# Editing a minibinder against TsaE

The target is the tRNA threonylcarbamoyladenosine biosynthesis protein TsaE, from the unclassified Microgenomates group.

Target sequence: MKQIVATRTENETEALGRQLAGRIKPGTTVALYGELGSGKTVFTRGFARGLGIAKRIISPTFILLREYQLPQSKGRLYHLDLYRVRGTEDLRSIDLIELTKEKDSLVVVEWAEKAKKYLPRKRMEISFVMVPEGRKITVKSNEALLRYIR

Starting binder sequence: MSSKGGSYSIEPLKPYGVLLVKIKLKHGKQPVTMTMLLSDFEEAKTPEARKKLLDEFEEGFKEELKDMGFSDKEADEIAEELVKAINEALQ

Here is the predicted structure of the unmutated complex.
């Protein structure tokens, strides 16, 4: 599956995150790509809200990993920001491969290009490009990662 | 003293190269667990670089604490205490 979405406001980017959260199966890794300020964290906020996490997501770049308990599940949402990661040595400080294998959990990775070889081959990939009138957001996913809507 | 410590905990995991910070929420349902790289402190080799890094942490923690429901005054006090505790733990 490949989808291109244009957004003109932060609210629209957040709404996309919320919509995709309802379509993604547990155990999925979501890899986010894009420059600083391109909307990755705004998307992640919407995604978390779509999972029922009421907390506002603020992403200071010095925090490598945040964990949120998923409502009515034993799983977690893992939010990684790899902005400050310098190389594979920094990635050894977290057990990223094991996080992505948790069947009840979801993983969202900002700056995912820094960890590409540690991420599952079957993953959702979302690219954010700034354009004059807003954002161009490209969503690529294996259909096996998506829930059927009734 | 500064660990009136019911509000947060800090655990350096030096063999793993990370620092764990947990913040207990008021009436809160879920504690917030954050992982930070110890390598950030390795890069801050001068007193000036260290101060700049800790100031950045303090401002970021203030924002997180306000989002967690702490008042401005509480967030300022906890963030200052937290950054001091991190600095002491990683000297």
């Amino acid at each position: 599956m490949k989808q291109i979405v244009a957004t003109r406001t932060e609210n629209e980017t957040e709404a996309l995150g919320r919509q995709l959260a309802g379509r993604i199966k547990p155990g999925t890794t979501v890899a986010l790509y894009g420059e600083l300020g391109s909307g990755k964290t705004v998307f992640t906020r919407g995604f978390a809200r779509g999972l029922g996490i009421a907390k506002r997501i603020i992403s200071p770049t010095f925090i490598l990993l945040r964990e949120y308990q998923l409502p009515q599940s034993k799983g977690r949402l893992y939010h990684l920001d790899l902005y400050r990661v310098r190389g594979t040595e920094d990635l050894r400080s977290i057990d990223l491969i094991e996080l992505t294998k948790e069947k009840d959990s979801l993983v969202v990775v900002e700056w995912a290009e820094k960890a590409k070889k540690y991420l599952p081959r079957k993953r959702m990939e979302i690219s954010f490009v700034m354009v004059p009138e807003g954002r161009k957001i490209t969503v690529k996913s294996n259909e096996a990662l998506l829930r059927y809507i009734r | 003293m500064s660990s009136k410590g019911g509000s947060y905990s800090i655990e350096p995991l030096k063999p793993y190269g990370v620092l764990l910070v947990k913040i207990k929420l008021k009436h809160g349902k879920q504690p917030v667990t954050m992982t930070m790289l110890l390598s950030d402190f390795e890069e801050a080799k001068t007193p000036e670089a260290r101060k700049k890094l800790l100031d950045e942490f303090e401002e970021g923690f203030k924002e997180e604490l306000k989002d967690m429901g702490f008042s401005d005054k509480e967030a300022d006090e906890i963030a200052e205490e937290l950054v001091k505790a991190i600095n002491e733990a990683l000297q």

All structures and outcomes described here are predictions from a structural model, and none has been verified by measurement.

## The target's arginines

The first design applies Gln30Met/Glu56Ala/Asp67Asn to the starting binder, our initial incumbent. The binder's loop residue Gln30 rests against target Gln69. In its second helix, Glu56 forms a salt bridge with target Arg84, while Asp67 touches target Ile58 and holds target Arg56 through both a salt bridge and a backbone hydrogen bond.

For this combination, predicted binding to the target is lower. The model cannot place the variant with confidence. Removing negative charges that face arginines is a plausible cause, though the edits cannot be judged separately. The incumbent stays.

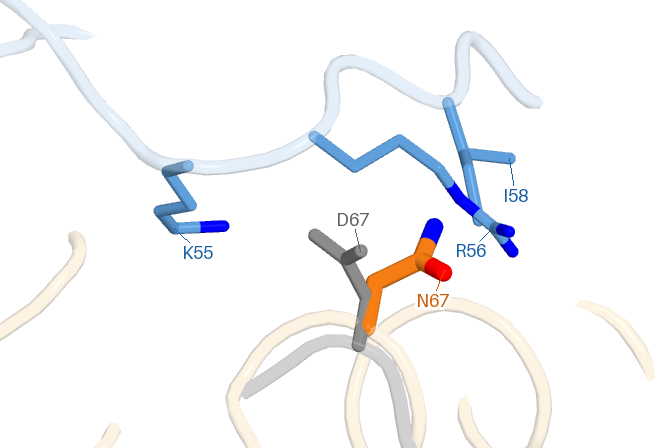
Asp67Asn near target Lys55, Arg56 and Ile58, with the variant laid onto the earlier pose, the old side chain in gray, the new one in orange and target residues in blue. In every panel, a dashed line is a polar contact in that particular model; the description keeps to bonds found in a majority of the models.

Next comes Glu43Met, in the binder's first helix, where the glutamate lies against target Arg86 and pairs with its charge. Our model suggests that the edit does not appreciably affect recognition of the target. Methionine gives up the salt bridge but still touches Arg86. Exposed salt bridges often contribute little because water competes for both partners, which may explain the even trade. Glu43 is kept.

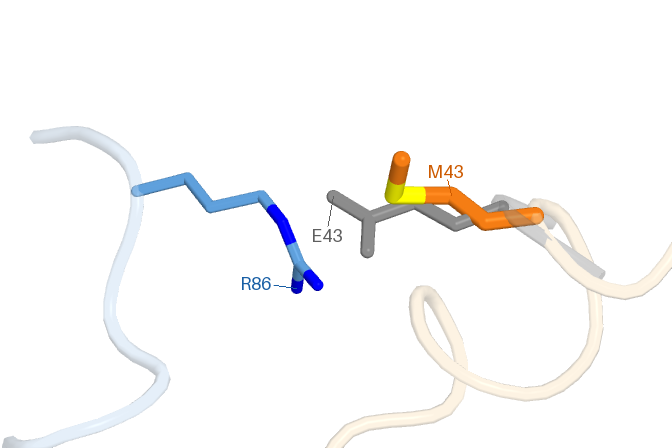
Glu43Met beside target Arg86.

## The paired strand and its surroundings

Thr35Ala edits the binder's fourth strand, where the backbone of Thr35 hydrogen-bonds to the backbone of target Leu64 and Leu65. Carrying this edit, the design is probably a weaker binder than the incumbent, and its position on the target becomes uncertain. Alanine has the same backbone groups, but it lacks the branch at the beta carbon that inclines threonine toward an extended shape. The strand may therefore be less ready to pair. Thr35 remains.

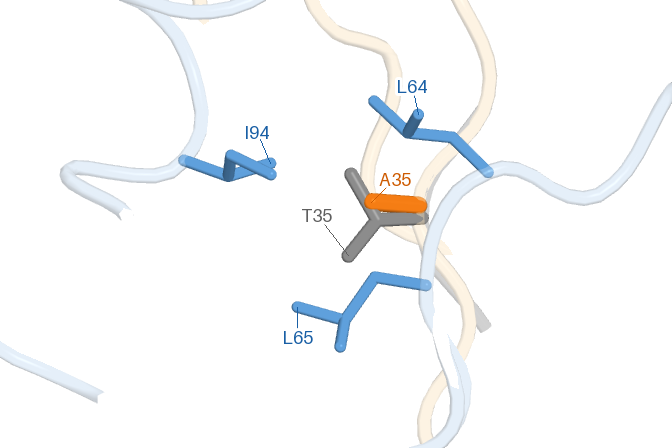
Thr35Ala with target Leu64, Leu65 and Ile94.

Earlier in the same strand, Val32Ile changes a binder residue that touches target Lys55. Applied to this binder, the edit is predicted to be beneficial for binding the target.

The pose shifts, and Ile32 meets target Arg66 instead. Binder Tyr16 now reaches target Arg92, Thr33 reaches Glu67, and Met36 reaches Ile63. In exchange, the binder loses the Glu56 salt bridge to target Arg84, the packing of Glu43 against target Arg86, and that of Phe61 against target Phe62. Isoleucine keeps valine's strand-friendly branching and adds a carbon, which may encourage a better seating of the whole strand. This design becomes the incumbent.

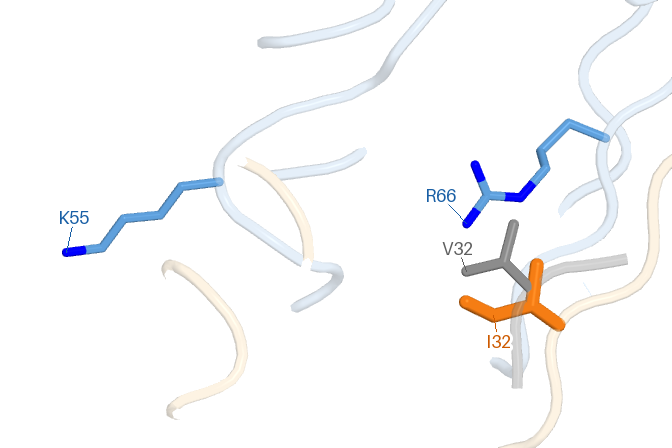
Val32Ile with target Lys55 and Arg66.

Leu19Val shortens a binder loop residue that has no persistent contact with the target. In the presence of this edit, modelled binding appears greatly diminished, and no reliable complex emerges. The contacts do not explain the result, although leucine might support the binder's own fold. Leu19 is retained.

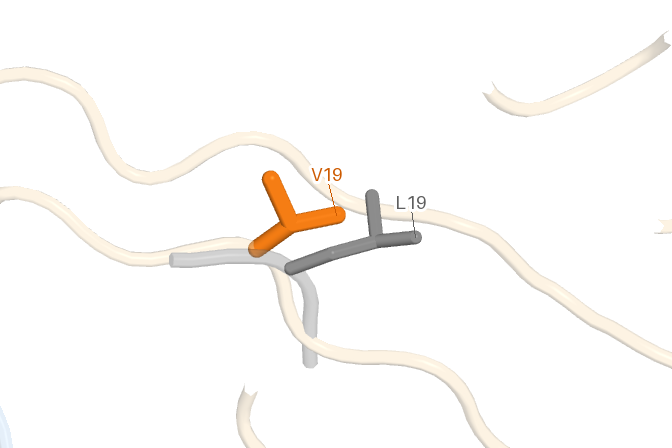
Leu19Val, with no target residue close enough to be drawn.

Met68Ile lies in the binder's second helix, where the methionine makes no regular contact with the target in this incumbent. If the edit is engineered into this binder, the target is expected to find it a much looser partner. The model again fails to settle on a placement. The contacts offer no explanation, but a stiff, beta-branched isoleucine may suit this helix less well than a flexible methionine. The edit is dropped.

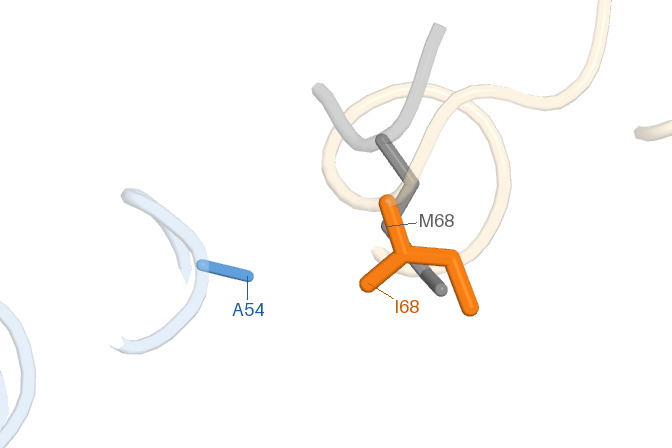
Met68Ile near target Ala54, with the variant laid onto the earlier pose.

## Around the target's Phe62

The next design combines Leu37Ile/Phe41Leu/Leu53Pro. Binder Leu37, in the fourth strand, makes a backbone hydrogen bond with target Phe62 and touches target Leu64 and Arg84. Phe41 in the binder's first helix and Leu53 in its second both lie against that same Phe62.

For these edits, computed binding to the target is much higher. Ile37 keeps the hydrogen bond and the Leu64 contact, and trades Arg84 for target Asp90. Leu41 and Pro53 both still touch Phe62. Binder Pro15 gains target Ser93, and Val18 gains Glu89 and Asp90. Contacts lapse between binder Gln30 and target Gln69, Met34 and Arg66, and Asp40 and Phe62.

Smaller side chains may let the target's aromatic ring nestle more comfortably, while isoleucine may steady the strand. This comparison cannot divide the credit, and all three edits pass into the new incumbent.

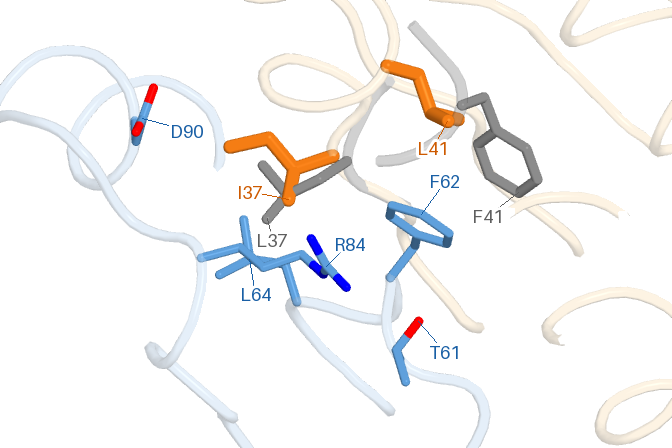
Leu37Ile and Phe41Leu among target Thr61, Phe62, Leu64, Arg84 and Asp90.

Ile32Pro/Glu43Leu/Phe57Asn follows. In the current incumbent, Ile32 touches target Tyr68, Glu43 lies along target Arg86 and forms a salt bridge with it, and Phe57 in the second helix covers target Phe62 and Ile63. Our model suggests that these edits severely hinder recognition of the target.

No dependable binding arrangement is found. Proline tends to disrupt strands, and asparagine puts a small polar group against a hydrophobic patch, so either could be responsible. Losing the charge at position 43 is a less likely cause, since methionine is tolerated there in the starting binder. None of the edits is kept.

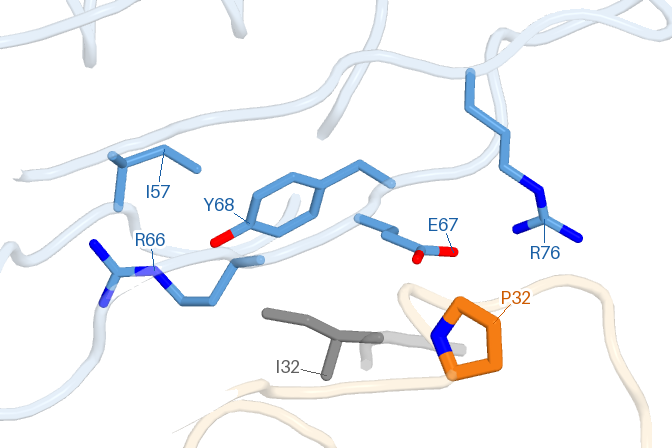
Ile32Pro with target Ile57, Arg66, Glu67, Tyr68 and Arg76.

## The target's helix and the neighboring strand

Tyr16Phe/Val18Thr/Leu20Ser changes the part of the binder facing the target's short helix. Binder Tyr16 touches target Arg92, Val18 touches Glu89, Asp90 and Ser93, and Leu20, in the third strand, also meets Ser93. Carrying these edits, the design is probably a far weaker binder than the incumbent.

Phe16 keeps the Arg92 contact. Thr18 hydrogen-bonds to Ser93 but lets go of Glu89 and Asp90, and Ser20 no longer reaches the target consistently. Further away, binder Gln30 loses its hydrogen bonds to the backbone of target Gly52 and Ala54, and Ile32 leaves target Tyr68. New contacts from binder Gln30, Met34 and Thr35 do not appear to compensate. Although this target surface is polar, it may be better served by snug nonpolar side chains than by hydroxyl groups. The incumbent stands.

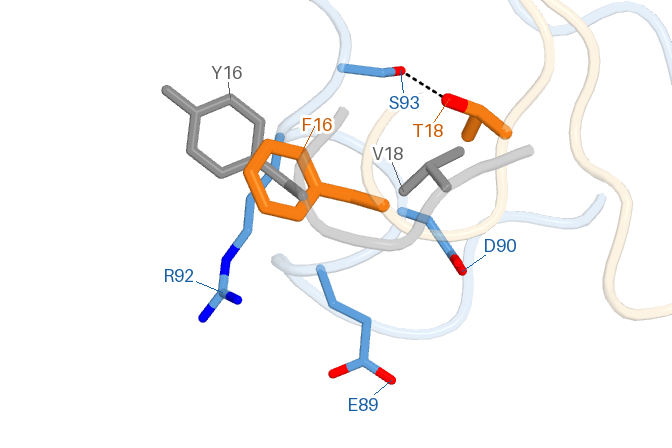
Val18Thr and Tyr16Phe with target Glu89, Asp90, Arg92 and Ser93, with the old binder laid onto the new pose.

In Val18Tyr/Ile37Leu/Asp67Gln, the edited binder residues are Val18, which touches target Glu89, Asp90 and Ser93; Ile37, which bonds to the backbone of target Phe62 and touches Leu64 and Asp90; and Asp67, which forms a salt bridge with target Arg56. Applied to this binder, the set is predicted to be highly detrimental to binding the target.

Tyr18 retains only Glu89, and Leu37 loses Leu64 while keeping its other partners. Gln67 touches Arg56 and target Ile58 but has no charge to offer. Binder Pro15 and Glu43 also lose packing against target Ser93 and Arg86, respectively. Tyrosine may be too bulky for valine's place, though the other edits could matter as much. All are discarded.

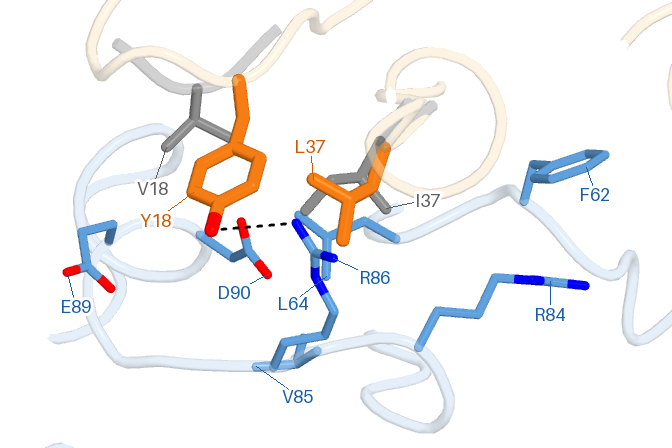
Ile37Leu and Val18Tyr with target Phe62, Leu64, Arg84, Arg86, Glu89 and Asp90.

Leu41Phe restores the starting residue at a position where the binder's leucine touches target Phe62. In the presence of this edit, predicted binding appears sharply diminished, and the model loses confidence in where the binder sits. Because this reversal is made alone, it shows that the prediction depends on Leu41 in the current sequence. A rigid ring may no longer fit beside Phe62 once Ile37 and Pro53 are present. Leu41 stays.

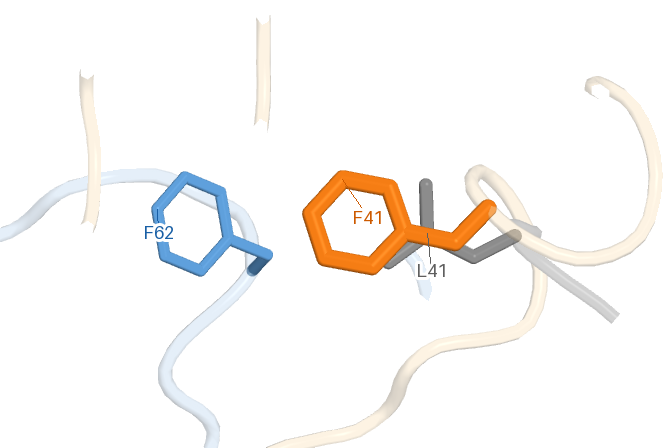
Leu41Phe beside target Phe62.

Tyr16Gly/Val18Asp/Ile37Pro replaces the binder's tyrosine against target Arg92, its valine against Glu89, Asp90 and Ser93, and the isoleucine that bonds to the Phe62 backbone and touches Leu64 and Asp90. With these edits engineered in, the target is expected to find the binder a far looser partner.

Gly16 loses hold of the target, and Asp18 brings a negative charge close to that of Glu89. Pro37 keeps the side-chain contacts but loses the backbone hydrogen bond, as might be expected of a residue with no amide hydrogen. Binder Leu41, Glu43 and Met68 lose packing against target Phe62, Arg86 and Lys55, respectively, while Asp67 gains target Ile58. Each edit has a plausible cost, and the incumbent is unchanged.

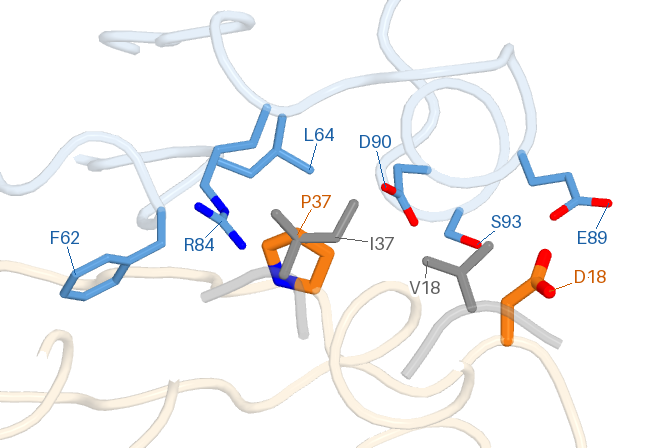
Ile37Pro and Val18Asp with target Phe62, Leu64, Arg84, Glu89, Asp90 and Ser93.

## Along the binder's fourth strand and helices

Ile32Leu/Leu41Ile/Glu43Pro alters the binder residues that touch target Tyr68, Phe62 and Arg86, respectively, the last through a salt bridge as well. For this design, modelled binding to the target is much lower.

The pose moves, and none of the new side chains keeps a lasting contact. Binder Pro15 and Val18 also leave target Ser93, and Val18 leaves Glu89. Proline and beta-branched isoleucine could both distort the first helix, although this design does not isolate a cause. The edits are not carried forward.

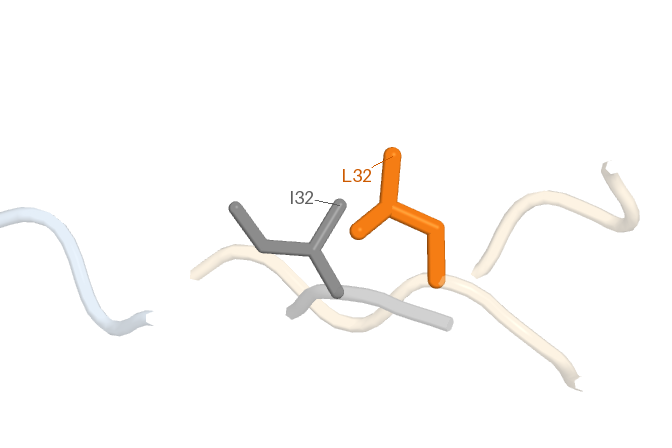
Ile32Leu, with the old binder laid onto the new pose and no target residue close enough to be drawn.

Pro31Ser sits in the loop leading into the binder's fourth strand, where proline only grazes target Glu67, Tyr68 and Gln69. Our model suggests that this edit leaves recognition of the target essentially unchanged. Ser31 makes a backbone hydrogen bond with Gln69, and binder Asp40 gains packing against target Arg84. However, binder Gln30 loses its bonds to the backbone of target Gly52 and Ala54, so the gains and losses may cancel. Pro31 is kept.

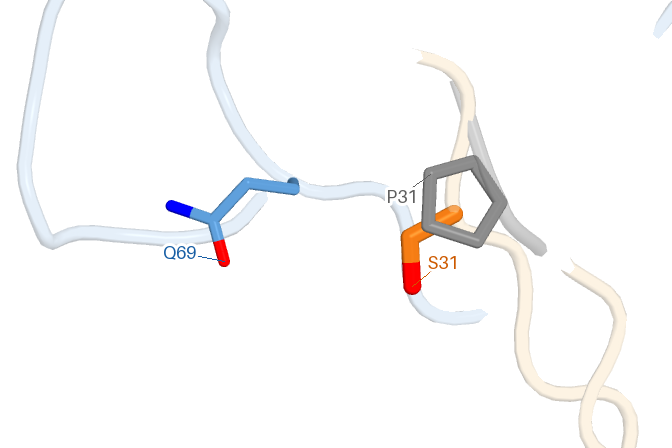
Pro31Ser beside target Gln69.

Thr35Ser/Ile37Ala/Phe61Leu comes next. Binder Thr35 pairs with the backbone of target Leu64 and Leu65, while Ile37 pairs with that of Phe62 and touches Leu64 and Asp90. The binder's Phe61, in its second helix, has no sustained target contact. Carrying these edits, the design probably binds much more weakly than the incumbent.

The model finds no convincing placement. Both strand edits remove beta branching, echoing Thr35Ala, but Phe61Leu could also contribute. The incumbent remains.

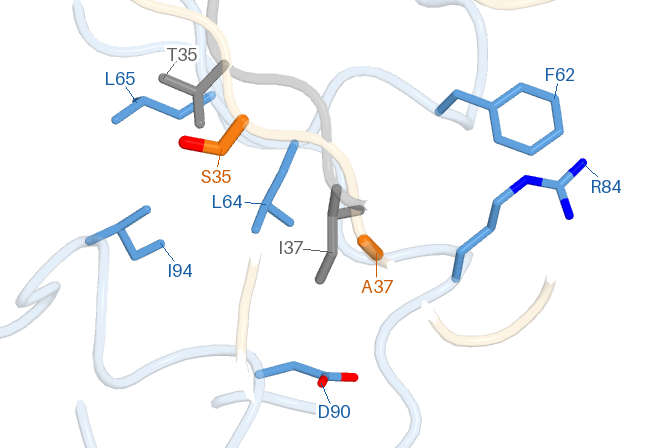
Thr35Ser and Ile37Ala with target Phe62, Leu64, Leu65, Arg84, Asp90 and Ile94.

Phe61Ser changes that same helix position alone, replacing a binder ring that stays largely clear of the target. Applied to this binder, the edit is predicted to be detrimental to binding. Serine makes no lasting target contact either. Binder Met34 gains target Arg66, and Glu43 loses its packing against target Arg86. These changes do not clearly explain the decline, which may reflect poorer packing within the binder. Phe61 is retained.

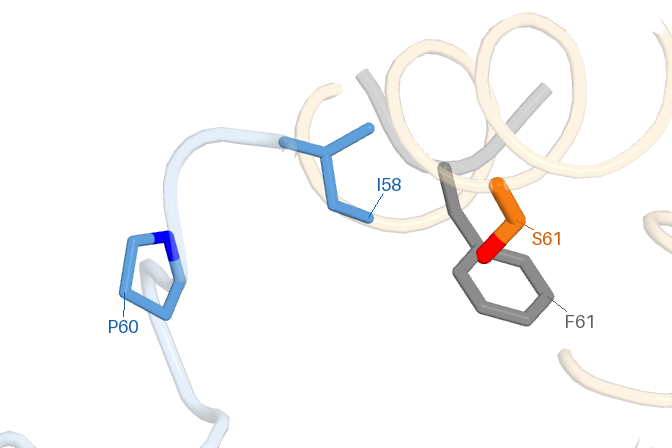
Phe61Ser near target Ile58 and Pro60.

Ile32Leu is now made by itself, where the binder's isoleucine touches target Tyr68. In the presence of this edit, predicted binding appears unaffected. Leu32 keeps Tyr68 and adds target Lys55, and binder Met34 gains target Arg66, while Gln30 loses its bonds to the backbone of target Gly52 and Ala54. Either of these equally sized hydrophobic side chains seems to serve. The decline with Ile32Leu/Leu41Ile/Glu43Pro therefore probably involves the helix edits. Ile32 stays.

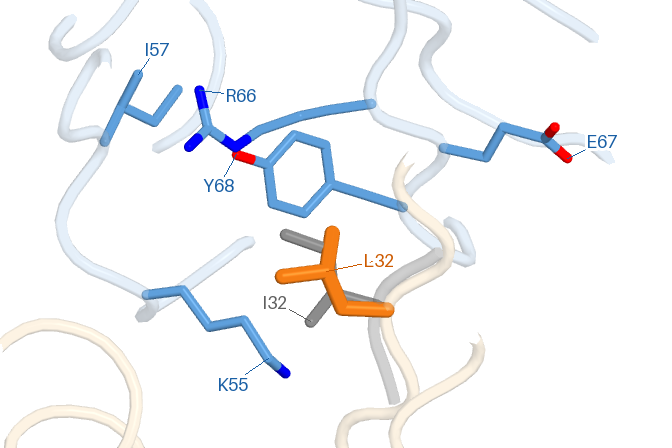
Ile32Leu with target Lys55, Ile57, Arg66, Glu67 and Tyr68.

## The interface as a whole

The best design overall carries Val32Ile/Leu37Ile/Phe41Leu/Leu53Pro. It is predicted to bind far better than the starting binder, and the model is confident in its interface.

Final binder sequence: MSSKGGSYSIEPLKPYGVLLVKIKLKHGKQPITMTMILSDLEEAKTPEARKKPLDEFEEGFKEELKDMGFSDKEADEIAEELVKAINEALQ

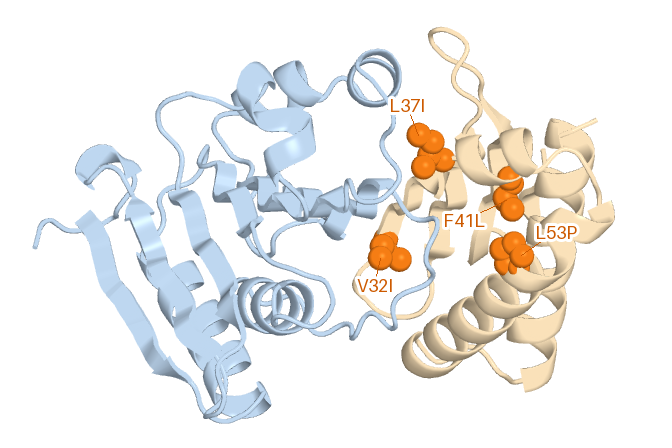
The final complex, with the target in pale blue, the binder in pale orange and the side chains that differ from the start as orange spheres.

The predictions favor a binder strand that pairs with the target's backbone, through Thr33 at target Glu67, Thr35 at Leu64 and Leu65, and Ile37 at Phe62. Beta-branched residues appear to suit binder positions 35 and 37, while position 32 accepts isoleucine or leucine against target Tyr68.

They also favor a closely fitted hydrophobic cover for target Phe62 and Ile63, supplied by binder Met34, Met36, Leu41, Pro53 and Phe57. In that setting, position 41 prefers leucine to phenylalanine. Against the target's helix, the favored arrangement is an aromatic residue at binder position 16 and nonpolar Pro15, Val18 and Leu20, although the evidence comes from grouped edits.

Acidic binder residues meet the target's arginines: Asp40 pairs with Arg84 and Arg86, Glu43 with Arg86, Glu64 with Arg66, and Asp67 with Arg56. Of these, the charge on Glu43 looks dispensable, at least in the starting binder.

The predictions argue against proline in the paired strand or first helix, and against bulky or acidic residues at binder position 18, though these changes all come with other edits. They also favor preserving binder Leu19, Phe61 and Met68, each of which matters to predicted binding even when it makes no lasting contact with the target.